The target is a DUF4783 domain-containing protein from Aquiflexum gelatinilyticum.

Target sequence: MKNLPFLFVFLFAIIWFSEANEVRNNTLTINDVFTYFRSGSSKEIARYFDQTVLLNINGKNGDYSKSQAEYILRDFFLKYPPLDFNVLHQAGSPGPTIFYVGSYQSKGEQFRVLIKGNSKSEVLRIFSIDIIKTKI

Starting nanobody, numbered sequentially along the chain: EVQLQASGGGLVQPGGSLRLSCAASGISSEFLLTSWYRQAPGKQREVVATIDFSGDTYYQDSVEGRFTISRDMAKNTVYLQMNSLKPEDTAVYFCNALDLDSDGETYWGQGTQVTVSS

Structure prediction before any mutation:
Amino acid sequence: MKNLPFLFVFLFAIIWFSEANEVRNNTLTINDVFTYFRSGSSKEIARYFDQTVLLNINGKNGDYSKSQAEYILRDFFLKYPPLDFNVLHQAGSPGPTIFYVGSYQSKGEQFRVLIKGNSKSEVLRIFSIDIIKTKI
Amino acid sequence: EVQLQASGGGLVQPGGSLRLSCAASGISSEFLLTSWYRQAPGKQREVVATIDFSGDTYYQDSVEGRFTISRDMAKNTVYLQMNSLKPEDTAVYFCNALDLDSDGETYWGQGTQVTVSS
């Protein structure tokens, strides 16, 4: 009798929410990236990088390898630990490129983050991140 | 206050050209992301072209090679040059701007009608 109150319905809803299984394979990966920004997890974000990534952080820009971009992003998170990250827009993209705009909050500082990715593959590939300090 | 003023629509024959303008005022940001949207009767609004703050441009497949988005920084104006127009380009065109320095608000211009018909 305990198996029924254990209510596979909720566990099925949570595990059956592994319908996310297909959604994770197609488009949900960007939501994971937002979570990793919120936690300052540069290593996990870098899993979604293309072979090269254009970074523009506070006006300092460059074209970097995946591992260099991870390192630079890690240093940003160390200097500006995340207090919160909120997605403001998924800006409509004319073609395979997708723009995501988020608000990044750190102690005493606020940034806008523009993420550009290619959406044609099964996995989102991030090829550009801009991080711009905003006025408080 | 931020204001966007879209203009340049009109009636044109197939194969013709039009140039749309989106003039911005009240925006003091060098980090502007500007897009042209269009909405045909009975359809949802769709993105046609985008220019980011670095000047990189992006186009919907159906207009690539025919439309060109550009920006005049001195006039704070974004243009959409539309060449080789087709009847399926008939729509109300809107400009949209995102100031990455602001609270993440987007701003919409009033639409301008583009009609392509014989």

Every structure and outcome here is a computed prediction, not a laboratory measurement.

## Design 1: L98G

Q: Relative to the starting sequence, is the L98G variant predicted to be a tighter or a looser binder?

A: Looser. In the binder's CDR3 loop, Leu98 rests against the target's His89 and Val101. Glycine leaves no reliably modelled complex, probably because it removes that packing and makes the loop more flexible. The starting sequence remains the parent sequence, on which new edits are made.

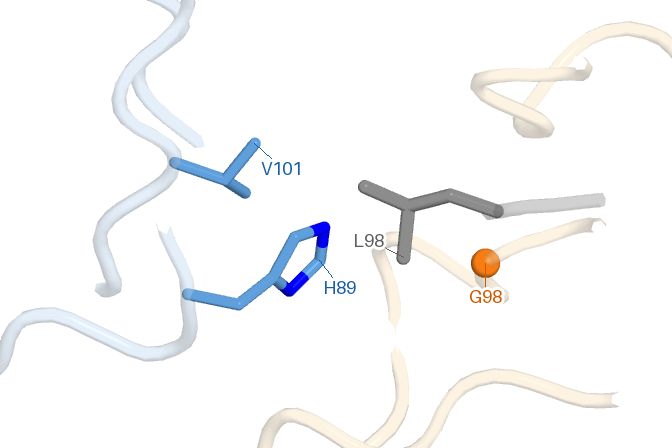
L98G, with the old side chain in gray, the new residue in orange and target His89 and Val101 in blue. Only one of the repeated predictions is pictured each time, with dashes for its possible hydrogen bonds; the text follows the consensus of the predictions, so the two can differ.

## Design 2: L98H

Q: Does L98H help or harm predicted binding?

A: It harms it, and the edit is dropped. Histidine offers bulk where leucine meets target His89 and Val101, yet the binder's placement becomes uncertain. A flat, polar ring may be a poor substitute for a branched hydrocarbon here.

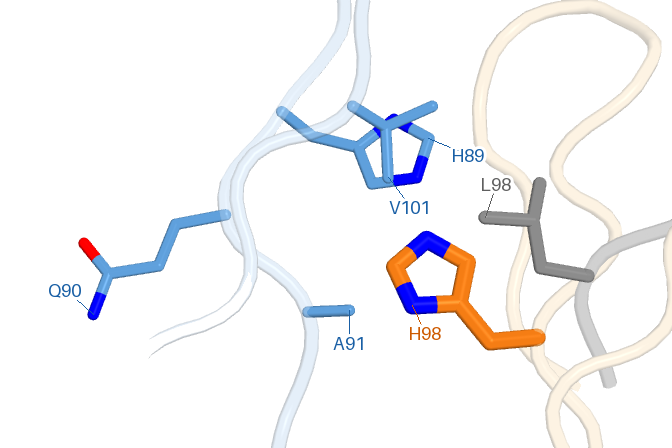
L98H beside target His89, Gln90, Ala91 and Val101.

## Design 3: Y58P

Q: Good or bad for modelled binding: Y58P?

A: Very bad, so the parent sequence stands. Tyr58 in CDR2 lies against target Pro94, Thr97 and Phe99, and with proline no dependable binding arrangement emerges. Proline restricts the backbone and lacks an amide hydrogen, so it may distort this part of the binder.

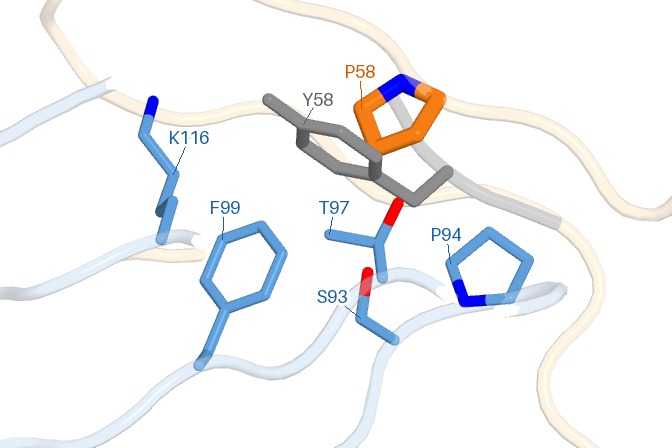
Y58P with target Ser93, Pro94, Thr97, Phe99 and Lys116.

## Design 4: D52H

Q: How is the D52H variant expected to fare compared with the parent sequence?

A: It fares far worse and is set aside. Asp52 in CDR2 forms a salt bridge with target Lys116. The histidine variant cannot be placed with confidence, plausibly because a larger, mostly neutral ring cannot supply that charge pairing.

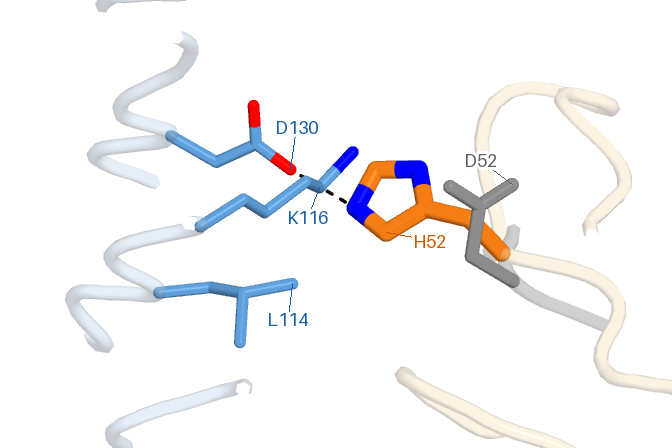
D52H near target Leu114, Lys116 and Asp130.

## Design 5: F53V

Q: Is the F53V variant computed to bind more tightly or more loosely than the parent sequence?

A: Much more loosely, so Phe53 stays. This CDR2 ring presses on Asp130 and Ile132, both strand residues of the target. Valine yields no convincing complex. Although also hydrophobic, it is probably too short to reach the same surface.

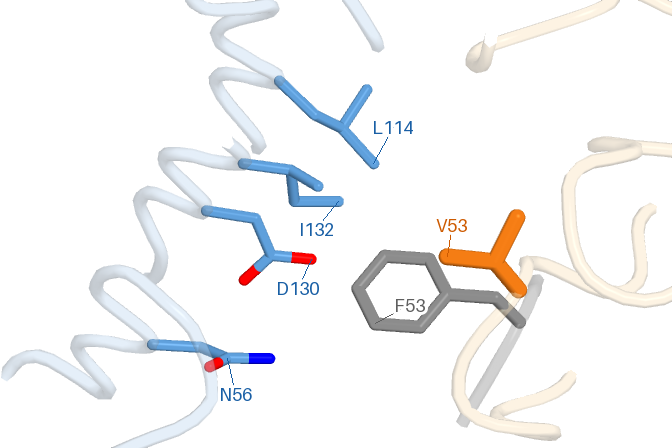
F53V with target Asn56, Leu114, Asp130 and Ile132.

## Design 6: L100F

Q: Put plainly, is L100F predicted to help or harm binding?

A: It harms it and is not kept. Leu100 in CDR3 nestles against target Val101, Arg112 and Ile132. Phenylalanine preserves the nonpolar character but leaves the binding geometry unresolved, suggesting that size and shape matter here.

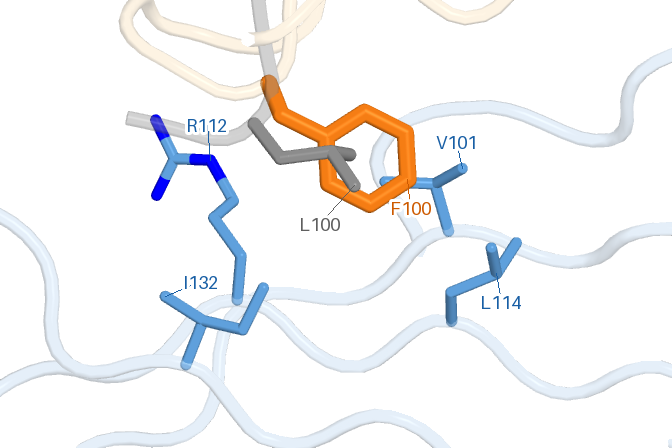
L100F among target Val101, Arg112, Leu114 and Ile132.

## Design 7: G104A

Q: Is G104A good or bad for predicted binding?

A: Very good, and it joins the parent sequence. Gly104 in CDR3 only grazes target Leu88 and Arg112, whereas alanine packs against Leu88. The added methyl group may both cover nonpolar surface and steady the loop. The gain comes even though binder Tyr58 loses its contact with target Thr97, and binder Leu98 with target Val101.

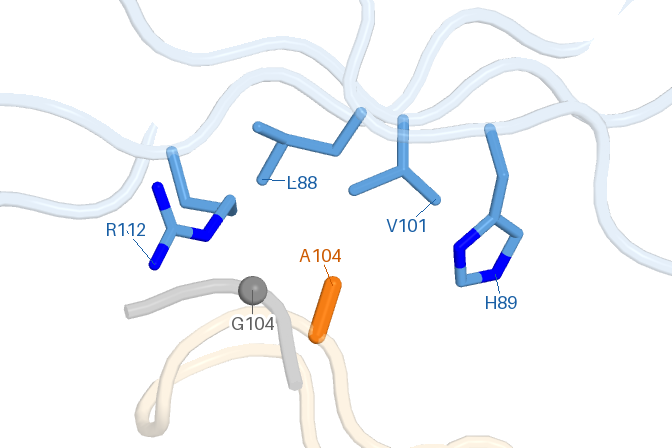
G104A beside target Leu88, His89, Val101 and Arg112.

## Design 8: L100Y

Q: How does the L100Y variant fare in the prediction, compared with the parent sequence carrying G104A?

A: It fares far worse, so leucine remains. Binder Leu100 contacts target Val101, Arg112 and Ile132 and makes a backbone hydrogen bond to Arg112. Tyrosine, like phenylalanine, gives no trustworthy complex. The ring may fit poorly, and its hydroxyl could be costly to bury.

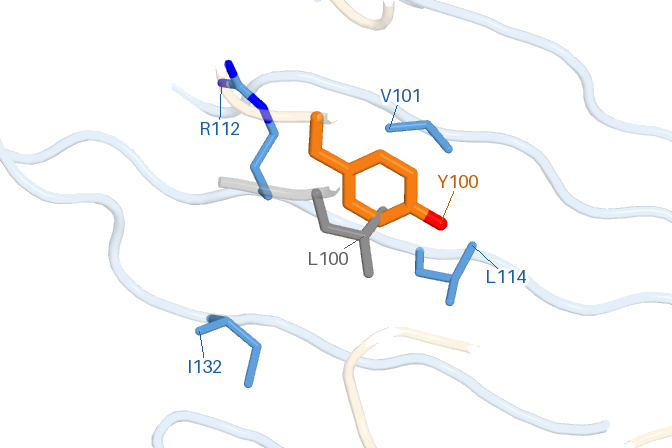
L100Y among target Val101, Arg112, Leu114 and Ile132.

## Design 9: Y58S

Q: Relative to the parent sequence, does Y58S make modelled binding tighter or looser?

A: Tighter, and the edit is carried forward. In the parent sequence, binder Tyr58 touches target Pro94, Phe99, Lys116 and Phe127 and hydrogen-bonds to Lys116. Serine keeps only the Pro94 contact.

Elsewhere, Leu32 in CDR1 settles onto target Val101, Arg112 and Leu114, while binder Phe31, Thr50 and Phe53 lose their packing with target Ile132, Pro94 and Asp130, respectively. The smaller side chain may let the binder seat differently. This also suggests that proline's problem is more than the missing ring.

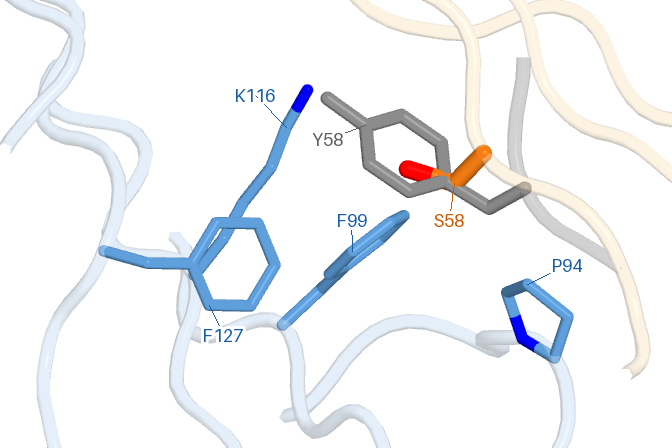
Y58S with target Pro94, Phe99, Lys116 and Phe127.

## Design 10: L32V

Q: Does L32V help or harm the expected binding?

A: It harms it greatly and is discarded. Binder Leu32 now lies across the target's strand residues Val101, Arg112 and Leu114. With valine, the binder has no clear position on the target. Being shorter and branched nearer the backbone, valine probably cannot span that patch.

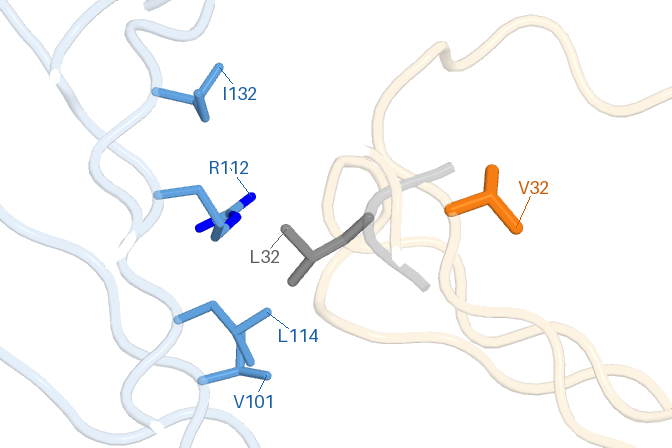
L32V near target Val101, Arg112, Leu114 and Ile132.

## Design 11: Y59L

Q: Good or bad for computed binding: Y59L?

A: Bad, so Tyr59 is retained. This CDR2 residue only brushes target Pro94, and leucine makes similarly faint contact with Pro94 and Gly95. The binder as a whole shifts, however. Its Leu33 gains packing with target His89 and Val101, and its Asp52 with Phe99. Meanwhile its Leu32 and Leu33 leave target Leu114, and its Val47 leaves Gly92. Tyrosine may therefore support the binder's orientation indirectly.

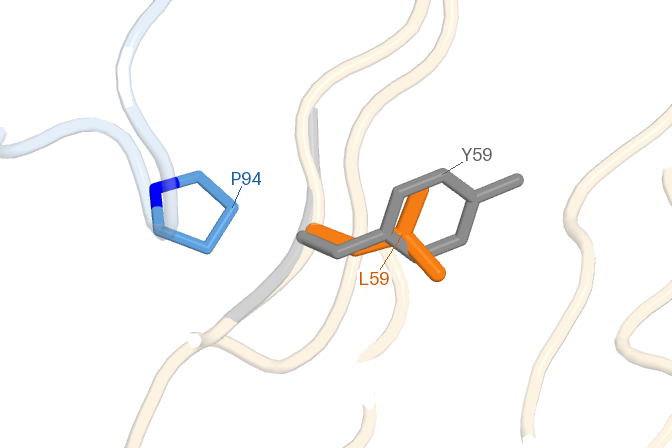
Y59L near target Pro94, with the old binder laid onto the new pose.

## Design 12: S102G

Q: Compared with the parent sequence, how is the S102G variant predicted to fare?

A: It fares better and becomes the parent sequence. Ser102 in CDR3 hardly meets target Arg112, while glycine forms a backbone hydrogen bond to it. Binder Ala104 also gains a backbone hydrogen bond to target His89, although binder Leu98 stops packing there. Glycine's conformational freedom may let the loop bring its main chain into bonding position.

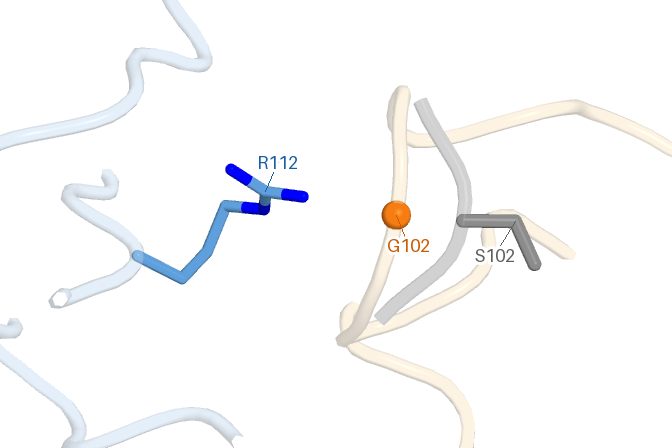
S102G beside target Arg112.

## Design 13: D103G

Q: Is the D103G variant expected to be a tighter or a looser binder than the parent sequence?

A: Far looser, so Asp103 stays. This CDR3 residue lightly touches target Leu88, His89 and Arg112, and glycine makes no consistent contact. Binder Asp101 loses its backbone hydrogen bond to target Arg112, binder Asp99 gains one, and binder Ala104 picks up packing with target Leu88. These exchanges do not explain so large a setback, though adjacent glycines might leave the loop too mobile.

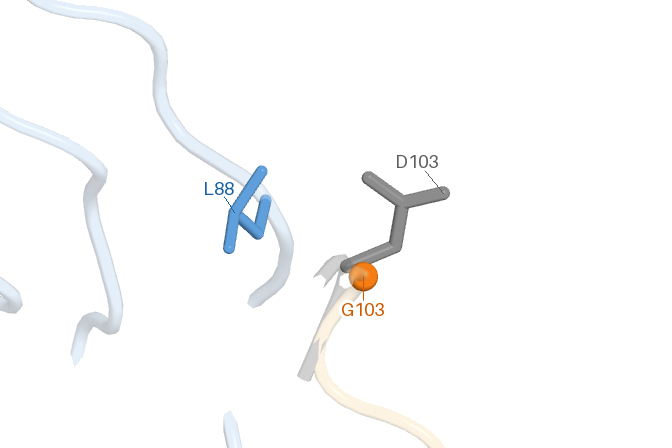
D103G near target Leu88.

## Design 14: D52N

Q: In the prediction, does D52N help or harm binding?

A: It harms it severely and is not adopted. Binder Asp52 rests on target Leu114 and pairs with Lys116, despite lying near the negatively charged target Asp130. Asparagine hydrogen-bonds to Asp130 but gives up both the packing and the salt bridge. Binder Leu98 also loses target Val101, and binder Asp101 and Ala104 lose their backbone hydrogen bonds to target Arg112 and His89. Because asparagine is close to aspartate in size, the charge appears to be what matters, consistent with D52H.

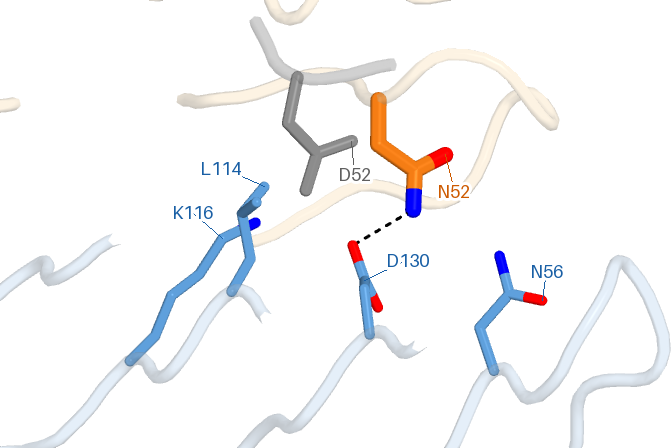
D52N with target Asn56, Leu114, Lys116 and Asp130.

## Design 15: L100N

Q: Is L100N good or bad for modelled binding?

A: Very bad, and the parent sequence is unchanged. Binder Leu100 lies against target Arg112, Ile132 and Thr134, with a backbone hydrogen bond to Arg112. Asparagine merely skims those residues and Lys133, probably because its polar amide cannot replace leucine's nonpolar packing.

Binder Leu32 and Leu33 also lose target Leu114, and binder Ser54 loses its hydrogen bond to target Asp130. A new salt bridge from binder Asp56 to target Lys116 does not compensate, nor does renewed packing of binder Phe53 and Leu98 on target Asp130 and His89.

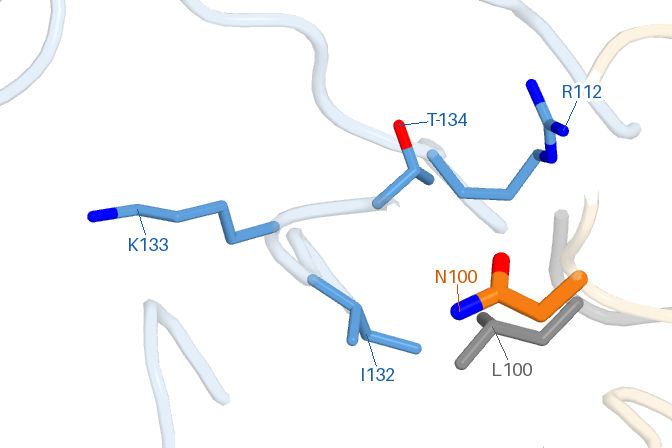
L100N beside target Arg112, Ile132, Lys133 and Thr134.

## What this target wants

The best design combines G104A, Y58S and S102G. It is predicted to bind far better than the starting nanobody, with a confidently modelled interface.

Final sequence: EVQLQASGGGLVQPGGSLRLSCAASGISSEFLLTSWYRQAPGKQREVVATIDFSGDTSYQDSVEGRFTISRDMAKNTVYLQMNSLKPEDTAVYFCNALDLDGDAETYWGQGTQVTVSS

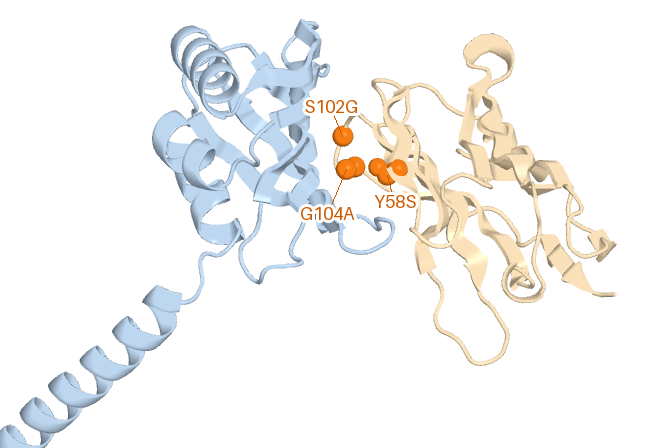
The whole final complex, with the target in pale blue, the binder in pale orange and the side chains that differ from the start as orange spheres.

The predictions favor hydrophobic side chains of the appropriate shape over the target's strands. Binder Leu32, Leu33 and Leu98 together cover target Phe99, Val101, Arg112 and Leu114, while binder Phe53 and Leu100 meet target Ile132. Beside them, the target's Gly92 to Pro94 loop rests on binder Val47, Thr50 and Ser58, with small serine preferred to tyrosine at 58.

Among polar contacts, the predictions favor a negative charge at binder position 52, facing target Lys116. They also favor a CDR3 with Gly102 and Ala104, in which positions 100 to 102 make backbone hydrogen bonds to target Arg112, and position 104 to target His89.

They disfavor shortening the binder's Leu32 or Phe53, neutralizing Asp52, and placing proline at 58, glycine or histidine at 98, or an aromatic ring or polar amide at 100. They also favor keeping binder Tyr59 and Asp103, although both make little direct contact with the target.